# Designing a minibinder for an HTH cro/C1-type domain-containing protein

Target: MMVLLRHLLGDVLRRLRQRQGRTLREVSADARVSLGYLSEVERGQKEASSELLSSICGALGVPLSQVLREVSDQLALAELQEAALLEDAVSGDPDPARDLGITRVPDRVPQVADMAGV

Starting binder: PSLLDLLNDDEYDAAMDAALSIYRLLRRRRARAGGGTTEAEEDILAMFRMMDDFDAQYYRWKRNRS

Computed backbone of the complex, before any changes:
């Protein structure tokens, strides 16, 4: 039921490739990854490492920010649909900012090792 | 072209801003589910790893231009 980040990321990468009219073979060759690996990443069956994600973005000729923005948009849509289903069941919780627990976001994302309790 | 060919200060800011948006959505999803599942925590950690690695790539790129 929960949409995983790797599924969203893979779908965005596939759509970007398809909008360019490029095949898996062409993009995987440019990214220096196997065709099977790229196929599994696009289907959300493998999580791409940051190094390989950088290579795939370079092969597609798109900045990482474009990929991340599209992932954010898809996640927001999925969460809006999930929230609407849950809110219909609960009924009447109209204060999203307070209920989200979002009070302050750091200027930069903390190092993972320093934030082990996240 | 490589990701390094696309880097500049504006792209770094845009990528980190988009990553923060994803992070906020994942935290909201975790809170709505009544706390962390293993998968919810893994997704949040995956975002931190990605941002940390991108940050390292960016500063390596800036150092190489000195």

All structures and outcomes here are computed predictions, not measurements.

## Step 1

The binder's Ala14, grazing target Ser65 and Arg69, changes to Glu. Arg29, which contacts target Met2 and Glu79 and hydrogen-bonds to the Val3 backbone, changes to Met. Does binding improve?

Result: No, predicted binding declines. The binder shifts, Glu14 forms a salt bridge with target Arg69, and Met29 rests on Leu75 and Glu79. Methionine cannot replace arginine's hydrogen bond, which may outweigh the gains.

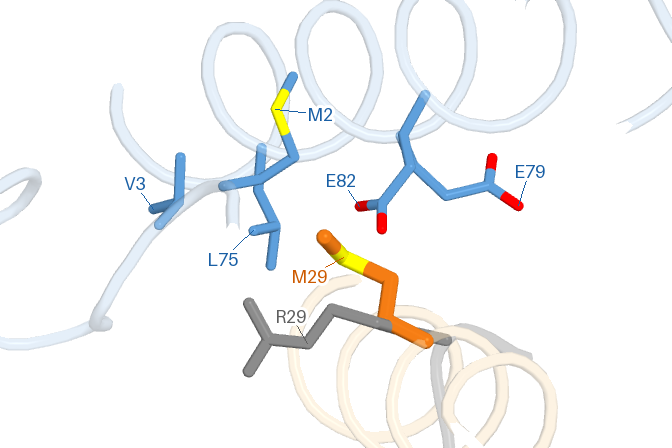
Arg29 to Met near target Met2, Val3 and Glu79, with the old side chain gray, the new one orange and target residues blue. Throughout, dashed lines are the polar contacts of just the one model drawn; some don't hold up in repeat predictions, and the text doesn't count them.

## Step 2

Leu3, a loop residue against target Ser54, changes to Phe. In the first helix, Ile22, against target Leu68, Val71 and Ser72, changes to Val, and Arg24, without a lasting contact, to Lys. Is the complex more or less stable?

Result: More stable, as modelled, making this the best design so far. Phe3 also reaches target Cys57, and Leu6 meets Gly61. Val22 loses target Leu68, while Lys24 grazes Val105 and Pro106. Broader loop packing may help, but no substitution is isolated.

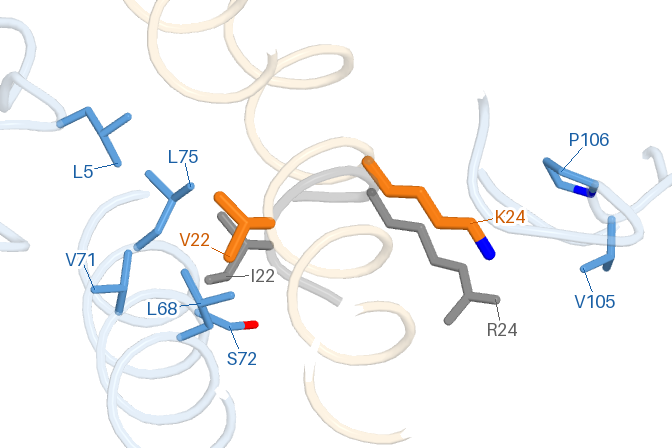
Ile22 to Val and Arg24 to Lys near target Val71, Ser72 and Pro106.

## Step 3

Phe3, against target Ser54 and Cys57, returns to Leu. Asp43, in the second helix, changes to Glu; it lies against target Leu4 and Leu5 and hydrogen-bonds to the Leu5 backbone. Does this reduce binding?

Result: Yes, predicted binding falls. Leu3 trades target Cys57 for Leu64, and Glu43 keeps the same partners. Its longer chain may fit less comfortably, though the contacts give no clear explanation.

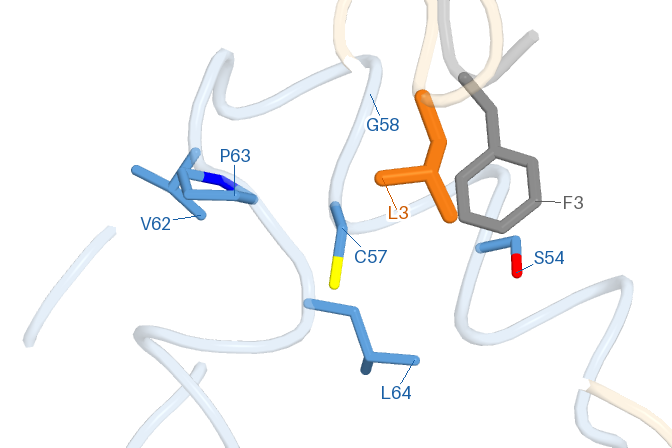
Phe3 to Leu near target Ser54, Cys57 and Leu64.

## Step 4

Glu11, which hydrogen-bonds to target Ser65 and the backbone of Leu64 and Ser65, changes to His. Ala19, grazing target Leu68, changes to Pro, and Asp43, bonded to target Leu5, to Ile. Would a colleague be right to expect poorer binding?

Result: Yes, predicted binding is far poorer, with no reliable placement of the binder. Two carboxylates that accept backbone hydrogen bonds disappear, and proline can kink a helix; any of these could be responsible.

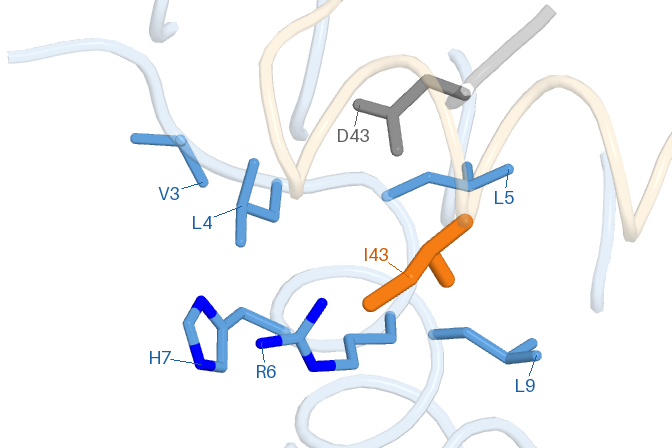
Asp43 to Ile near target Leu4 and Leu5, with the variant overlaid on the earlier pose.

## Step 5

In the second helix, Ala46, grazing target Leu5 and Glu47, changes to Ser. Phe48, against target Met115, changes to Tyr, and Asp52, against target Val112, to Lys. Does binding improve?

Result: Yes, predicted binding improves, and all three are carried forward. In a shifted pose, Ser46 hydrogen-bonds to target Glu47, Tyr48 meets Pro110, and Lys52 has no regular partner. A small hydroxyl donor plausibly suits that glutamate, although credit cannot be divided.

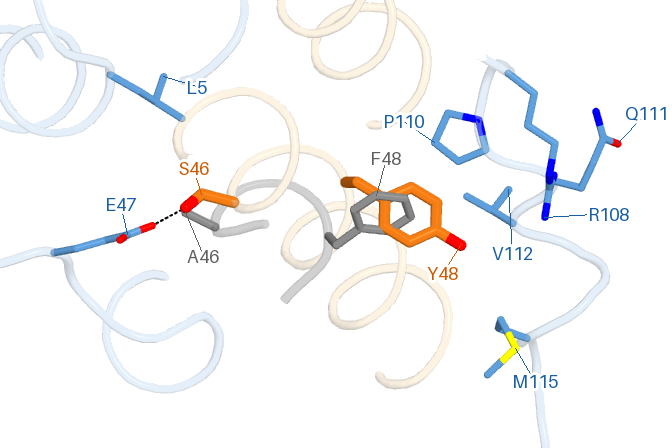
Phe48 to Tyr and Ala46 to Ser near target Glu47, Pro110 and Met115.

## Step 6

Leu6, against target Gly61 and Val62, changes to Lys. Glu39, against target Met2 and Leu4, changes to Asp, and Asp43, bonded to target Leu5, to Glu. Is the complex more or less stable?

Result: Less stable, by prediction. Lys6 loses its partners, Asp39 keeps only target Leu4, and Glu43 retains its contacts. The binder moves, breaking Glu11's bond to target Leu64. A charge probably suits the Gly61–Val62 patch less well than leucine does.

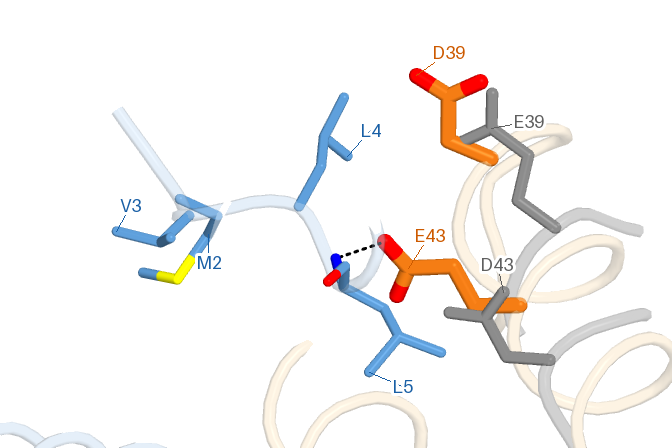
Asp43 to Glu and Glu39 to Asp near target Met2, Leu4 and Leu5.

## Step 7

Ser2, grazing target Gly58, changes to Asn; Met16, without a lasting contact, to Ser; and Ser46, bonded to target Glu47, to Glu. Does this reduce binding?

Result: Yes, computed binding drops. Asn2 and Ser16 have no regular partners, while Glu46 presses against target Leu5 and Glu47. Replacing a hydrogen bond with neighboring negative charges is a likely cost.

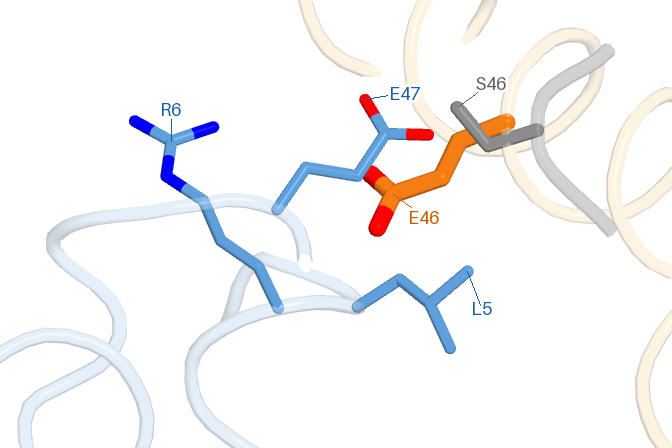
Ser46 to Glu near target Leu5 and Glu47.

## Step 8

Phe3, now against target Ser54, Cys57 and Leu64, changes to Leu. Glu39, against target Met2 and Leu4, changes to His. A colleague expects weaker binding than in the best design so far; do you agree?

Result: The prediction sides with the colleague. Leu3 keeps only target Ser54 and His39 only Leu4, and the shifted binder loses Gln57's hydrogen bond to Ser54. Which loss matters, if any, is unclear.

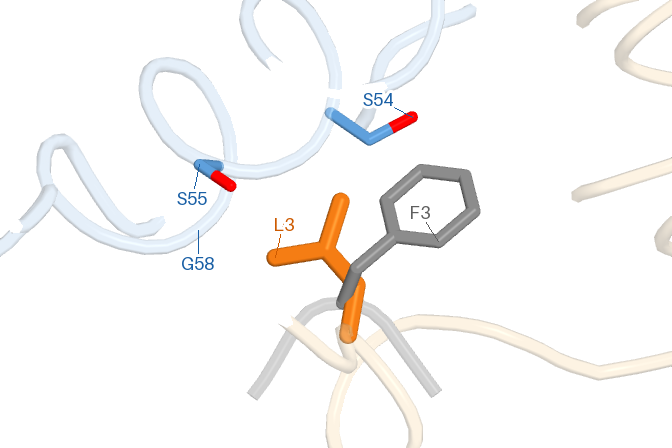
Phe3 to Leu near target Ser54, with the old binder overlaid on the new pose.

## Step 9

Phe3, with those same three partners, changes to Ala. Tyr59, without a lasting contact, changes to Gln. Does binding improve?

Result: No, predicted binding is on a par, and the best design so far stays. Neither new residue holds a contact, and the binder shifts. The ring at position 3 therefore seems dispensable, which cautions against blaming its loss for steps 3 and 8.

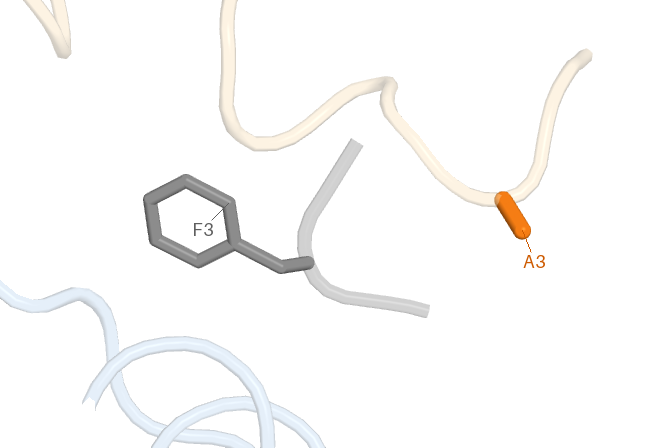
Phe3 to Ala, with the old binder overlaid on the new pose and no target residue near enough to draw.

## Step 10

Pro1, grazing target Gly58 and Ala59, changes to His. Asp43, bonded to target Leu5, changes to Glu, and Phe54, against target Leu64, to Ala. Is the complex more or less stable?

Result: Far less stable, as predicted, with no trustworthy pose. Glu43 still allowed a pose in earlier steps, so suspicion falls more on stripping Phe54's hydrophobic ring from target Leu64.

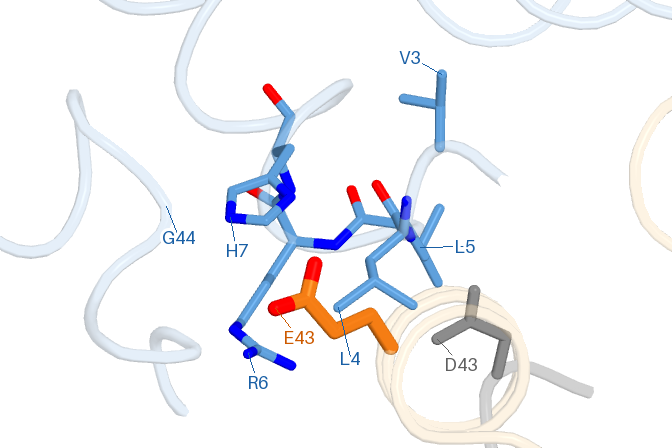
Asp43 to Glu near target Leu4 and Leu5, with the variant overlaid on the earlier pose.

## Step 11

Leu6, against target Gly61 and Val62, changes to Pro. Ala18, against target Leu68 and Arg69, changes to Asp, and Leu20, without a lasting contact, to Phe. Does this reduce binding?

Result: Yes, predicted binding falls sharply. Pro6 loses contact, Asp18 adds target Ser65, and Phe20 meets Pro96. The binder shifts, and Glu11 loses its bond to target Leu64. Setting a charge against target Leu68 may compound the loss of Leu6.

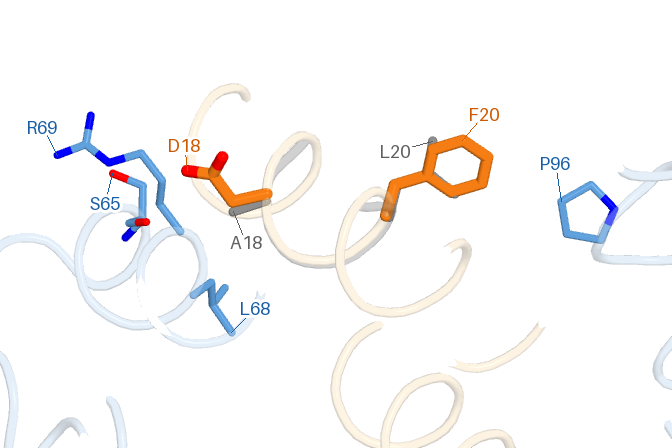
Ala18 to Asp and Leu20 to Phe near target Leu68, Arg69 and Pro96, with the old binder overlaid on the new pose.

## Step 12

Asp17, grazing target Arg69, changes to Ile, and Asp43, bonded to target Leu5, to Glu. Is a colleague justified in expecting poorer binding?

Result: Yes, modelled binding is much poorer. Ile17 meets target Val105 and Glu43 keeps its contacts, but the pose moves and Leu6 leaves target Gly61 and Val62. An acid may suit the neighborhood of Arg69 better than a hydrophobic group.

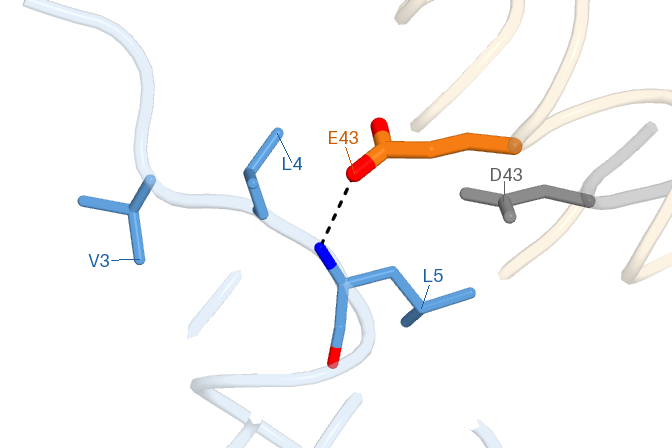
Asp43 to Glu near target Val3, Leu4 and Leu5.

## Step 13

Glu11, bonded to target Leu64 and Ser65, changes to Tyr. Asp53, hydrogen-bonded to target Ser50, also changes to Tyr, and Phe54, against target Leu64, to Trp. Does binding improve?

Result: No, predicted binding declines steeply, and the binder's position is uncertain. Three bulkier side chains may crowd the interface while displacing two hydrogen-bonding acids.

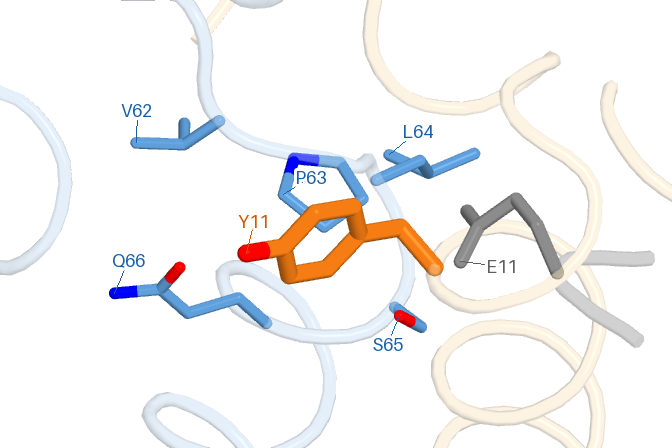
Glu11 to Tyr near target Leu64 and Ser65, with the variant overlaid on the earlier pose.

## Step 14

Ala14, grazing target Ser65, changes to Asn; Arg27, without a lasting contact, to Tyr; and Ala40, against target Met2, to Lys. Is the complex more or less stable?

Result: Less stable, the prediction says. Asn14 and Lys40 keep the old contacts, and Tyr27 gains target Ala97 and Leu100. The binder shifts and Val22 loses target Val71, perhaps offsetting the new packing.

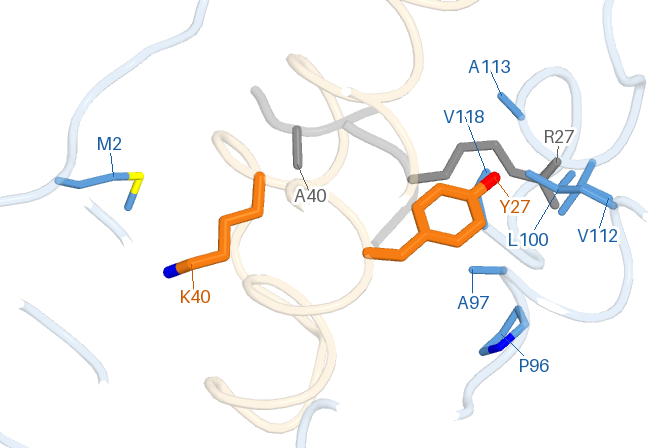
Arg27 to Tyr and Ala40 to Lys near target Met2, Ala97 and Leu100.

## Step 15

Lys24, without a lasting contact, returns to Arg. Glu39, against target Met2 and Leu4, changes to Asp. Does this reduce binding?

Result: No, predicted binding increases, giving a new best design so far. Arg24 touches target Asp107, while Asp39 keeps only Leu4. In the shifted pose, Met16 meets target Ile102, Tyr23 hydrogen-bonds to the Pro94 backbone, and Arg27 forms a salt bridge with Asp93. Wider engagement of this acidic stretch may explain the gain, though neither substitution is tested alone.

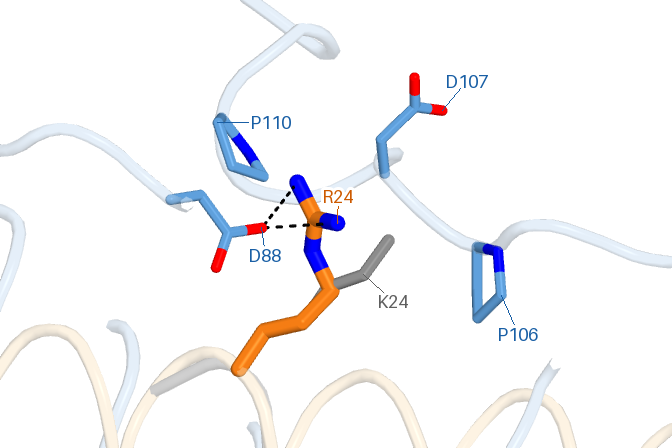
Lys24 to Arg near target Pro106 and Asp107, with the old binder overlaid on the new pose.

## Step 16

Leu4, without a lasting contact, changes to Phe. Asp17, now forming salt bridges with target Arg69 and Arg104, changes to Glu, and Asp43, bonded to target Leu5, to Asn. Would you back a colleague who expects poorer binding?

Result: Yes, the prediction supports that view. Neither Phe4 nor Glu17 holds a contact. Asn43 adds a hydrogen bond to the target's Val3 backbone, while Arg29 loses its own. The vanished salt bridges suggest that length matters alongside charge at position 17.

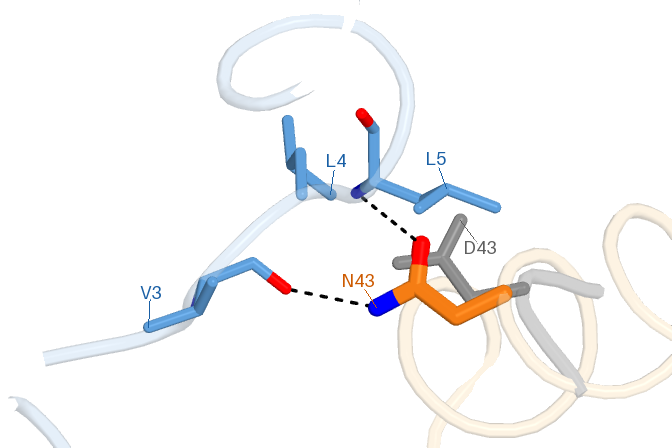
Asp43 to Asn near target Val3, Leu4 and Leu5, with the old binder overlaid on the new pose.

## What this target wants

The best design overall comes from step 15: PSFLDLLNDDEYDAAMDAALSVYRLLRRRRARAGGGTTDAEEDILSMYRMMKDFDAQYYRWKRNRS

It carries Phe3, Val22, Asp39, Ser46, Tyr48 and Lys52, and is predicted to bind far better than the start, with a confidently modelled interface.

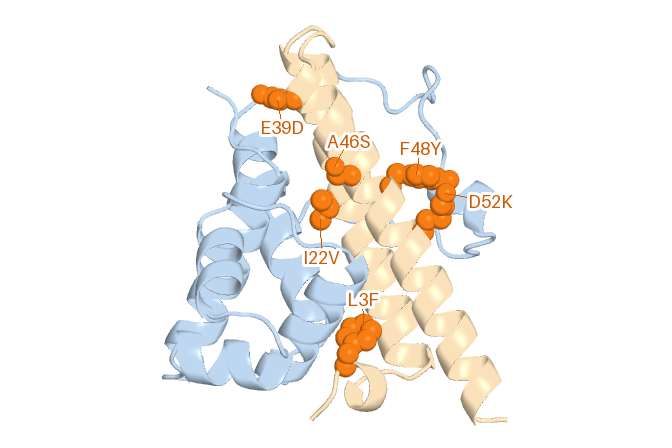
The final complex, with the target pale blue, the binder pale orange and side chains that differ from the start as orange spheres.

The predictions favor keeping Glu11 and Asp43, whose carboxylates meet the target's backbone at Leu64–Ser65 and Leu5, and Asp17 between target Arg69 and Arg104. They also favor a small hydrogen-bond donor at 46 for target Glu47, and arginines at 24, 27 and 29 facing target Asp107, Asp93 and the Val3 backbone.

Nonpolar side chains supply the modelled packing: Leu6 on target Val62, Ala18 on Leu68, Val22 on Val71, Leu25 and Leu26 on Leu75, and Phe54 on Leu64. Position 3 appears more forgiving.

Because substitutions come in groups, each preference is an inference. The predictions discourage charges at 6 and 18, an acid at 46, proline at 6 or 19, rings at 11, and resizing Asp17, Asp43 or Phe54.